# Antibody Fv variants against a HicB-like antitoxin

The target is a bacterial protein containing a HicB-like antitoxin domain.

Target sequence: MRYSVLLEPVNEPEFQGYYYAHIPTLDLTTHGQGIEGALAAAQELIEAWIGEKRARGETVPVEAKSLIAQVEVSDALLRP

Starting Fv, with its heavy (H:) and light (L:) chains each numbered sequentially: VH: EVQLVESGGGLVQPGGSLRLSCAASGFDFILDNMNWVRQAPGKGLEWVGQIGNKAQSYTTHYAESVKGRFTISRDDSKNSLYLQMNSLKTEDTAVYYCARQIFTDSGSIDYWGQGTTVTVSS VL: DIVMTQTPLSLSVTPGQPASISCKSSQSLDGVVIRNRLNWVLQKPGQSPQRLIYEVSKRASGVPDRFSGSGSGTDFTLKISRVEAEDVGVYYCMQNGMRPTFGQGTKLEIK

This is the structural model for those sequences.
């Protein structure tokens, strides 16, 4: 089973190279050093969270098929 | 019924050491990041430091004012958070709160303990 | 560190009247993935801090709907539509980045 992870660089000088990680389907948030570190932290958090939910007999959301796409907009709309 | 109970505060001389504890109950402590926040008499809130959960390999971060003197640790088997304070200064006089940082939403701090008072004076 | 600046630092309000507190951050708190890292914390007299508003505008459990938060970027506002006596205390804005930081606090008093 796969869950999508959204990554964003940490914008604080003392934390250069850190990334926030968010799992939209589960609404979980974590971070780690580097993209690899942030993904590892996300995996560990998801596994621990699922373990807790199942131990309580609660359902775990399954991620539906996800697609990421881009749409073009006119640069003229962004001019001051 | 989330509870966070700090203990270990007291009076200590400058240069001394003190160890604070925070006992947690009513939630899955192992999933959350934990913070220490302090408040000097008549002053505002100041973040002291954080320790990550197991997924973050228990990584710690500290405010510049305490770095090198304070050490945060946790024992997930005892649902406990600790703050070891060394080389204490009069500026460290404050009420110390432990605070839970949840792993959902944007990772906000959602629960605070009652605080324990540390007084550093000659 | 991200500096959080609150105005006013003190506010005296007649019961039933509105109140508004401003918070400015030294850098944008906007993000694509992790958004809305602005929180409001209330410390009532003699009590420990308690979460009031998180993610800019979401009320914590048990917080009355007369409290509302708004804003984006660097500018955020907490509003109380009708101040009651129980609202007395010090209000802090706080951002929950890697190194959380707090505003100076705004003391709310009843006139």
């Amino acid at each position: 089973m796969r869950y999508s992870v959204l990554l964003e660089p940490v914008n604080e000088p003392e934390f250069q190279g850190y990334y926030y990680a968010h799992i939209p389907t589960l609404d979980l948030t974590t971070h780690g050093q580097g993209i690899e570190g942030a993904l590892a932290a996300a995996q560990e958090l998801i596994e621990a969270w699922i373990g807790e939910k199942r131990a309580r007999g609660e359902t775990v959301p399954v991620e539906a098929k996800s697609l990421i796409a881009q749409v073009e907009v006119s640069d003229a709309l962004l001019r001051p | 019924e989330v509870q966070l109970v700090e203990s270990g505060g007291g009076l200590v001389q400058p240069g001394g050491s003190l160890r604070l504890s925070c006992a947690a109950s009513g939630f899955d402590f192992i999933l959350d990041n934990m913070n220490w926040v302090r408040q000097a008499p008549g002053k505002g809130l100041e973040w002291v430091g954080q320790i990550g959960n197991k997924a973050q390999s228990y990584t710690t971060h500290y405010a510049e004012s305490v770095k090198g003197r304070f050490t945060i640790s946790r024992d997930d088997s005892k649902n406990s958070l600790y703050l070891q304070m060394n080389s204490l200064k009069t500026e460290d006089t404050a009420v110390y709160y432990c605070a839970r940082q949840i792993f959902t939403d944007s990772g906000s701090i959602d629960y605070w303990g009652q605080g324990t008072t540390v007084t550093v004076s000659s | 560190d991200i500096v959080m600046t609150q105005t006013p630092l003190s506010l005296s309000v007649t019961p039933g009247q509105p109140a508004s507190i401003s918070c400015k951050s030294s850098q944008s708190l906007d993000g694509v993935v992790i958004r809305n890292r602005l929180n409001w914390v209330l410390q009532k007299p003699g009590q420990s801090p308690q979460r009031l508003i998180y993610e800019v505008s979401k009320r914590a459990s048990g917080v009355p709907d007369r409290f509302s938060g708004s804003g984006s970027g660097t500018d955020f506002t907490l509003k109380i539509s009708r101040v009651e006596a129980e609202d007395v205390g010090v209000y802090y804005c706080m951002q929950n980045g890697m190194r959380p930081t707090f505003g100076q606090g705004t003391k709310l008093e009843i006139k």

All structures and effects described here are computed predictions, and none has been measured in the laboratory.

Candidate 1. H:D28S leaves predicted affinity about where it starts. In CDR-H1, H:Asp28 forms a salt bridge with Arg56 on a target helix but lies near the like-charged Glu52. Serine hydrogen-bonds to both, so relief from repulsion may offset the lost salt bridge. The starting design remains the running best.

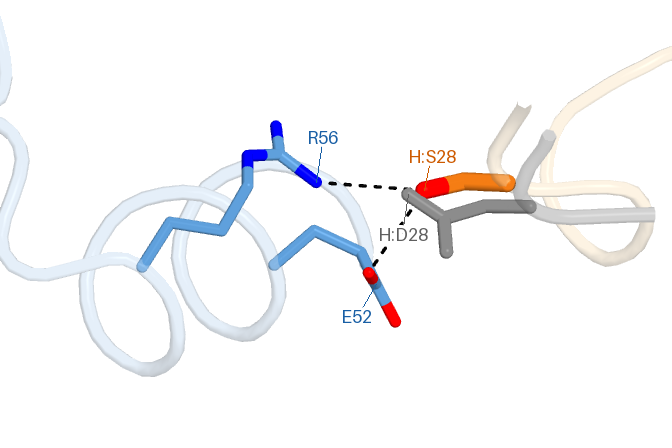
H:D28S, with the old side chain in gray, the new one in orange, and target Glu52 and Arg56 in blue. Dashes in these pictures mark polar contacts in a single prediction; a bond that most other predictions lack is treated as absent in the text.

Candidate 2. H:Q56A, H:D105N and L:M98W are predicted to weaken binding greatly. Beforehand, H:Gln56 hydrogen-bonds to target Thr30 and His31, H:Asp105 bonds to the strand at Asp27 and Thr29, and L:Met98 in CDR-L3 nestles among target Val10, Glu12, Phe15, Tyr18, Tyr20 and His31. Tryptophan may be too bulky there, but the complex cannot be modelled reliably enough to tell.

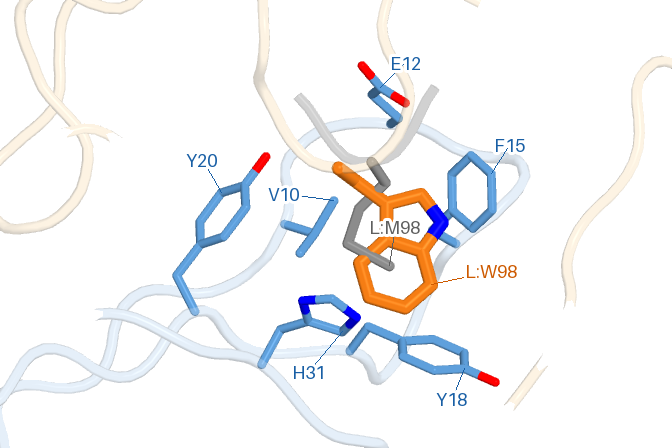
L:M98W with target Val10, Glu12, Phe15, Tyr18, Tyr20 and His31.

Candidate 3. H:A55R with H:D105Y is strongly disfavored by the calculation. H:Ala55 in CDR-H2 rests against Glu44 and Leu45 of the target helix, while H:Asp105 in CDR-H3 holds the strand through its backbone. The larger replacements might crowd either site, though no dependable binding mode emerges to show this.

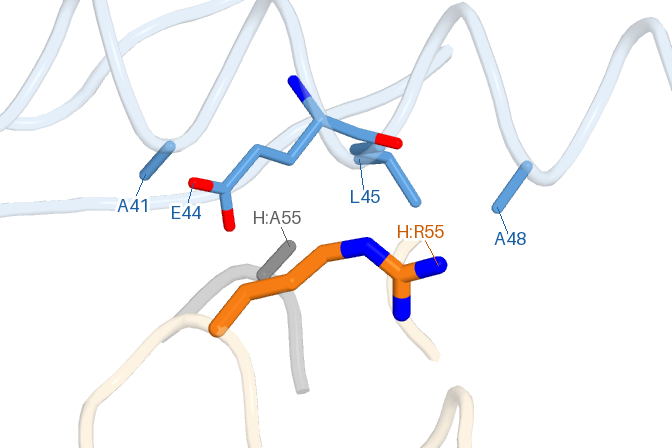
H:A55R with target Ala41, Glu44, Leu45 and Ala48.

Candidate 4. With H:Q56L, predicted affinity holds level. This CDR-H2 position gives up its hydrogen bonds to target Thr30 and His31 but still lies against His31. Nonpolar contact with the ring apparently serves about as well.

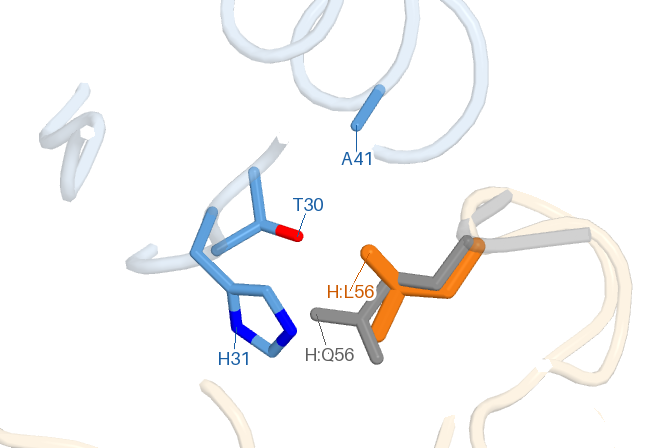
H:Q56L with target Thr30, His31 and Ala41.

Candidate 5. H:D28R, H:A55L and L:R99Y are predicted to destabilize the complex. H:Arg28 pairs with target Glu52 instead of Arg56, and H:Leu55 meets the same helix residues as alanine. L:Tyr99 trades a backbone hydrogen bond to target Glu12 for contact with Phe15. H:Leu31 also leaves target Ala48 and H:Asp105 loses its bond to Thr29, suggesting a shifted fit that new hydrogen bonds elsewhere do not repay.

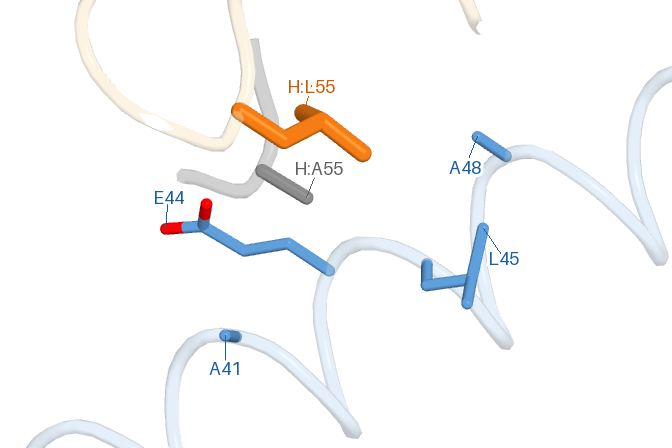
H:A55L with target Ala41, Glu44, Leu45 and Ala48.

Candidate 6. H:D28Y plus H:S106F makes little difference to predicted binding. H:Phe106 in CDR-H3 reaches target His22 and Thr29, where serine only grazes Thr29. H:Tyr28 stays against target Glu52 without the salt bridge to Arg56, and H:Asp105 loses its bond to Thr29. The gains and losses may cancel.

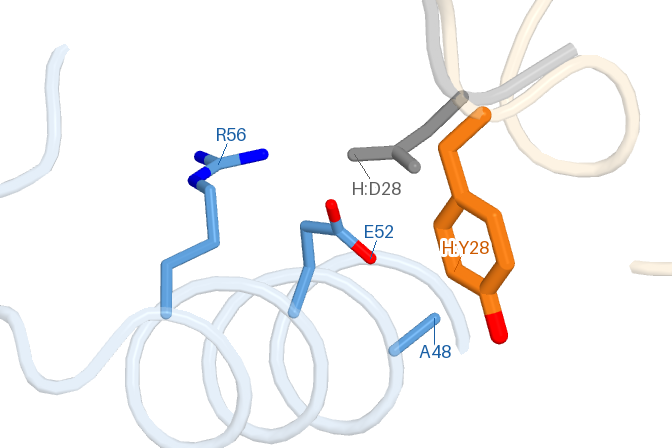
H:D28Y with target Ala48, Glu52 and Arg56.

Candidate 7. Predicted affinity with H:D28T, H:A55H and L:G97K falls. H:Thr28 hydrogen-bonds to target Glu52 and Arg56, H:His55 extends to Ala48, and L:Lys97 lies against Tyr20. However, L:Met98 loses its backbone bond to target Tyr20, as does H:Asp105 to Thr29. Enlarging the small residues may disturb these bonds, although no single mutation is isolated.

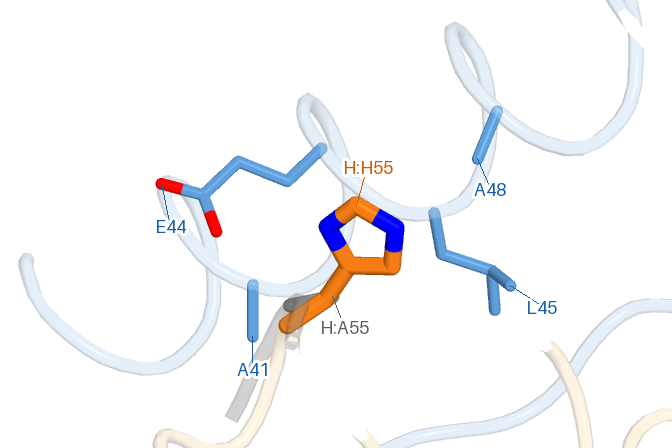
H:A55H with target Ala41, Glu44, Leu45 and Ala48.

Candidate 8. H:N33Q with L:I34Y is neither favored nor disfavored by the calculation. H:Gln33 in CDR-H1 gains a hydrogen bond to target His31. In CDR-L1, L:Tyr34 touches target Glu8 and Tyr20 but lacks isoleucine's backbone bond to Glu8 and its contact with His22. The H:Asp28 salt bridge also disappears, so the new contacts may merely compensate.

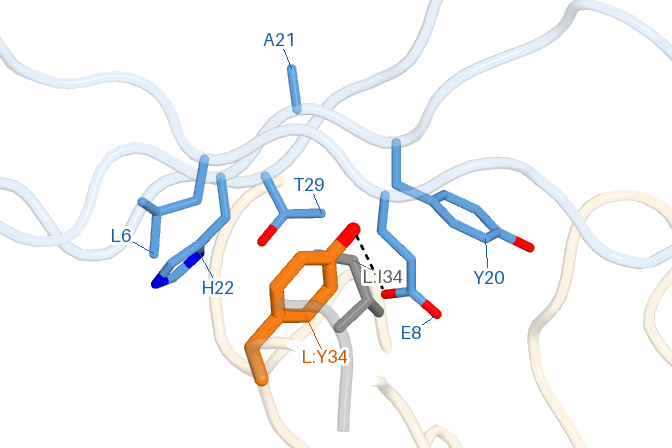
L:I34Y with target Leu6, Glu8, Tyr20, Ala21, His22 and Thr29.

Candidate 9. H:D28H, H:Q56L and L:R37W are predicted to weaken binding. H:His28 hydrogen-bonds to target Glu52 but forgoes the salt bridge to Arg56. L:Trp37 in CDR-L1 stays against target Tyr20 without arginine's hydrogen bond. Since H:Q56L is neutral alone, these lost polar contacts are the likelier cause.

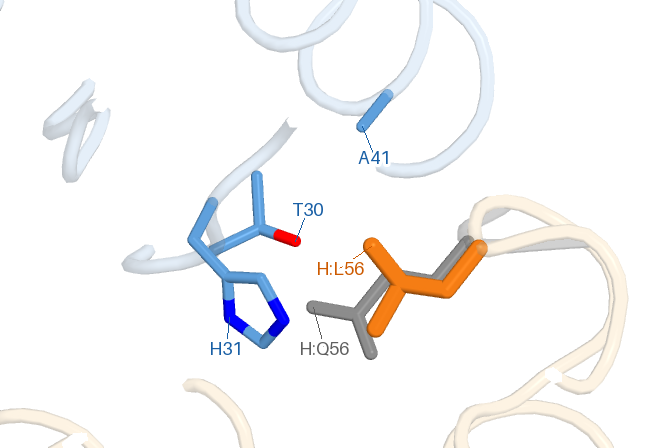
H:Q56L with target Thr30, His31 and Ala41.

Candidate 10. H:N33L, H:Q56L and H:G107N are predicted to strengthen binding. In CDR-H3, where glycine has no stable contact, H:Asn107 rests on target Thr29 and hydrogen-bonds to its backbone. H:Leu33 only brushes target His31, and H:Leu56 lies against it. The added hold on the strand is a plausible explanation, but the leucines may contribute. All three mutations carry forward in the new running best.

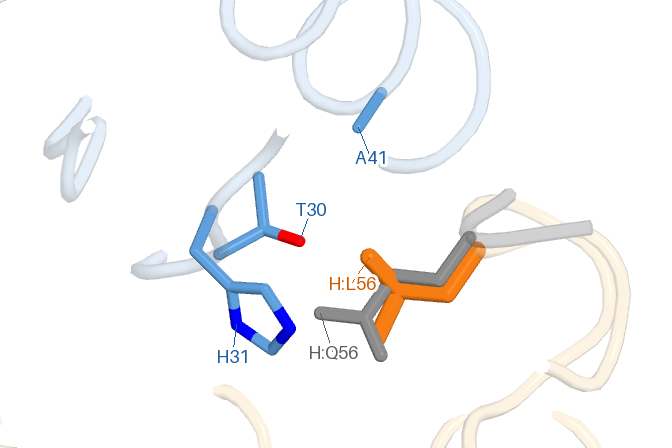
H:Q56L with target Thr30, His31 and Ala41.

Candidate 11. L:M98E is predicted to destabilize the complex severely. Methionine occupies a largely nonpolar site that includes target Val10, Phe15 and Tyr20. Glutamate would probably bury a charge there, close to the like-charged Glu12, though its own position cannot be modelled with confidence.

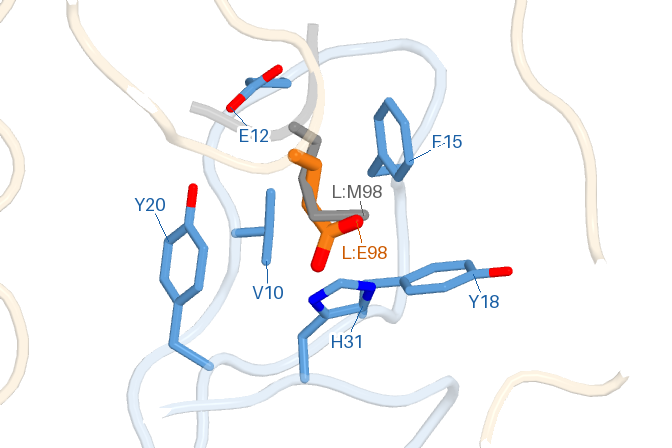
L:M98E with target Val10, Glu12, Phe15, Tyr18, Tyr20 and His31.

Candidate 12. With H:L56S and L:R99V, predicted affinity falls. H:Ser56 no longer reaches target His31. In the running best, L:Arg99 in CDR-L3 makes a backbone hydrogen bond to target Glu12 and a salt bridge with Glu14, whereas valine keeps only the contact with Phe15. Either shortened side chain could account for the decline.

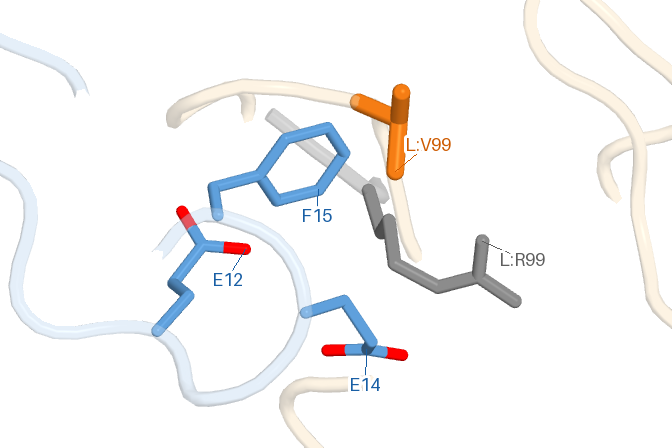
L:R99V with target Glu12, Glu14 and Phe15.

Candidate 13. H:D28G, H:N107V and L:I34L are disfavored by the calculation. H:Gly28 cannot pair with target Arg56, and H:Val107 has no amide to bond to the Thr29 backbone. L:Leu34 preserves the backbone bond to target Glu8 and the contact with Tyr20. H:Phe103 also draws away from target Leu28 and Trp49, so the cost seems to lie mainly in the heavy chain.

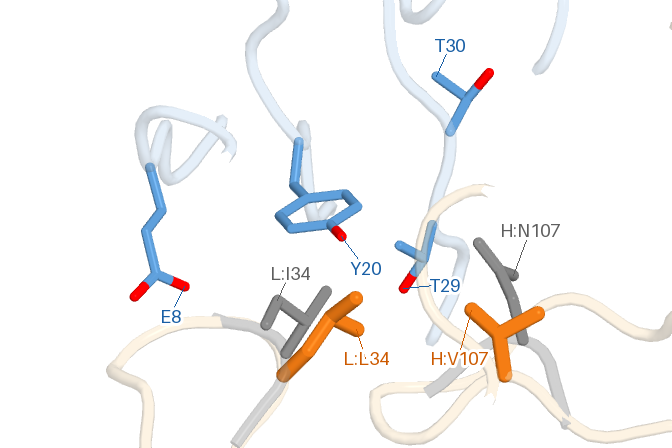
L:I34L and H:N107V with target Glu8, Tyr20, Thr29 and Thr30.

Candidate 14. H:L56Y is predicted to weaken binding. Tyrosine keeps contact with target His31 and adds hydrogen bonds to Thr30 and the His31 backbone. Meanwhile, H:Ala55 parts from target Leu45, and H:Phe103 from Leu28 and Trp49. The large ring may win its local bonds at the expense of neighboring packing.

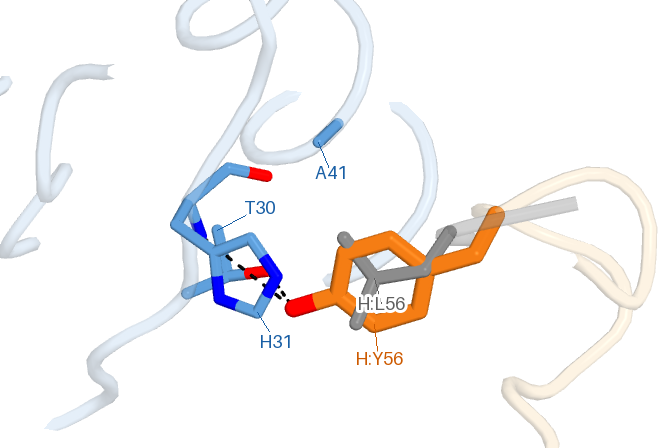
H:L56Y with target Thr30, His31 and Ala41.

Candidate 15. H:N107F lowers predicted affinity. Phenylalanine spreads across target Thr29, Thr30 and His31 but cannot reproduce asparagine's bond to the Thr29 backbone. H:Asp105 loses its own bond to Thr29, and some helix contacts vanish. This strand appears to need a polar partner here more than broader coverage.

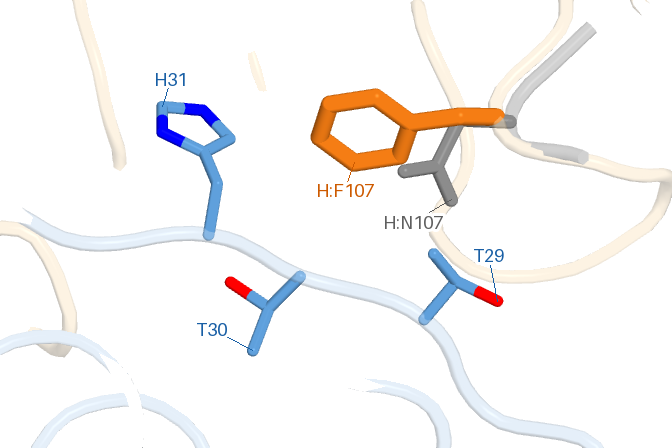
H:N107F with target Thr29, Thr30 and His31.

Candidate 16. H:D105G is predicted to stabilize the complex. Glycine keeps the backbone bond to target Thr29 and restores the main-chain pairing with Asp27, which is present at the start but absent in candidate 10. Its flexibility may ease that pairing, and it removes a negative charge that approaches Asp27 in candidates 12 and 13. This becomes the running best.

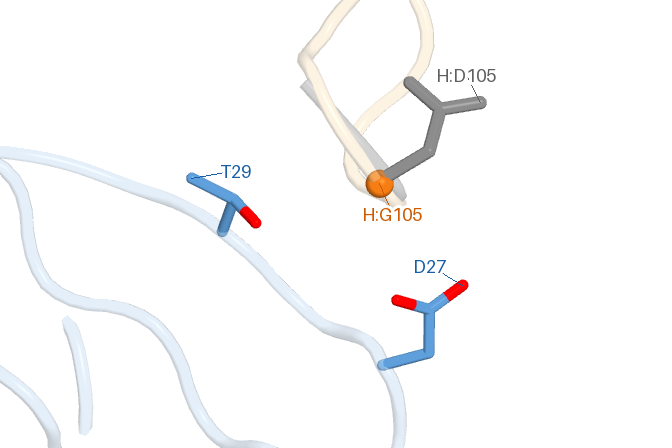
H:D105G with target Asp27 and Thr29.

Candidate 17. H:N107Q and L:R99N leave predicted binding essentially unchanged. H:Gln107 offers target Thr29 the same amide chemistry as asparagine. L:Asn99 loses the salt bridge with target Glu14 but, unlike the earlier tyrosine and valine, retains the backbone bond to Glu12. That bond may matter more than the charge. Neither mutation is kept.

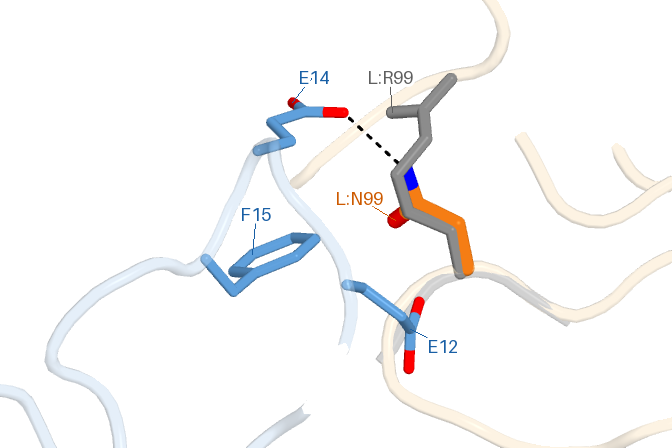
L:R99N with target Glu12, Glu14 and Phe15.

Candidate 18. With H:D28S and H:F103V, predicted affinity rises. H:Ser28 again hydrogen-bonds to target Glu52 and Arg56. H:Val103 in CDR-H3 retains main-chain pairing with target Thr29 and contact with Leu45, while giving up Leu28 and Trp49. The contacts do not readily explain the gain. H:D28S is neutral in the starting design, but neither mutation is tried alone in this background. Both are kept.

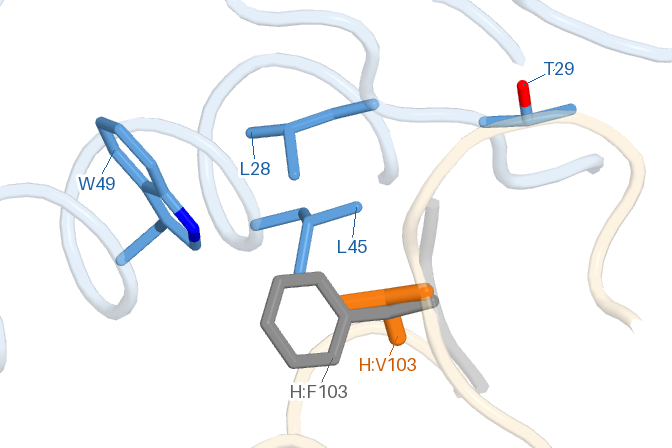
H:F103V with target Leu28, Thr29, Leu45 and Trp49.

Candidate 18 is the best design overall and is predicted to bind far more strongly than the start, with a confidently modelled interface. It carries H:D28S, H:N33L, H:Q56L, H:F103V, H:D105G and H:G107N, and its light chain is unchanged.

Final sequence: VH: EVQLVESGGGLVQPGGSLRLSCAASGFSFILDLMNWVRQAPGKGLEWVGQIGNKALSYTTHYAESVKGRFTISRDDSKNSLYLQMNSLKTEDTAVYYCARQIVTGSNSIDYWGQGTTVTVSS VL: DIVMTQTPLSLSVTPGQPASISCKSSQSLDGVVIRNRLNWVLQKPGQSPQRLIYEVSKRASGVPDRFSGSGSGTDFTLKISRVEAEDVGVYYCMQNGMRPTFGQGTKLEIK

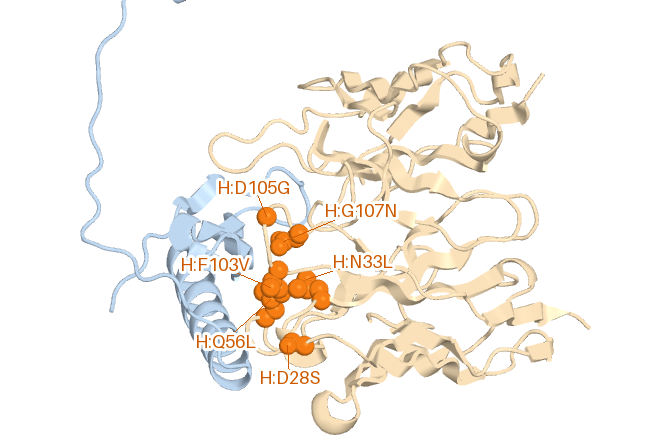
The whole final complex, with the target in pale blue, the binder in pale orange, and side chains that differ from the start as orange spheres.

Against this target, the predictions favor a CDR-H3 that hydrogen-bonds along the strand at Asp27 and Thr29. The preferred combination has a nonpolar residue at H:103, where valine suffices, glycine at H:105 and an amide at H:107. On the target helix, H:Leu31 and the small H:Ala55 supply packing, while H:Ser28 bonds to both Glu52 and Arg56. A medium-sized residue such as leucine suits H:56, beside target His31.

In the light chain, the predictions favor keeping the flexible, nonpolar L:Met98 among the target's aromatic residues. The best design also retains backbone bonds from L:Val32, L:Val33 and L:Ile34 to target Glu8, and from L:Arg99 to Glu12. The clearest things to avoid are a negative charge at L:98 and large aromatic rings at H:56 or H:107. Larger residues at H:55 are also disfavored, although they appear only alongside other mutations.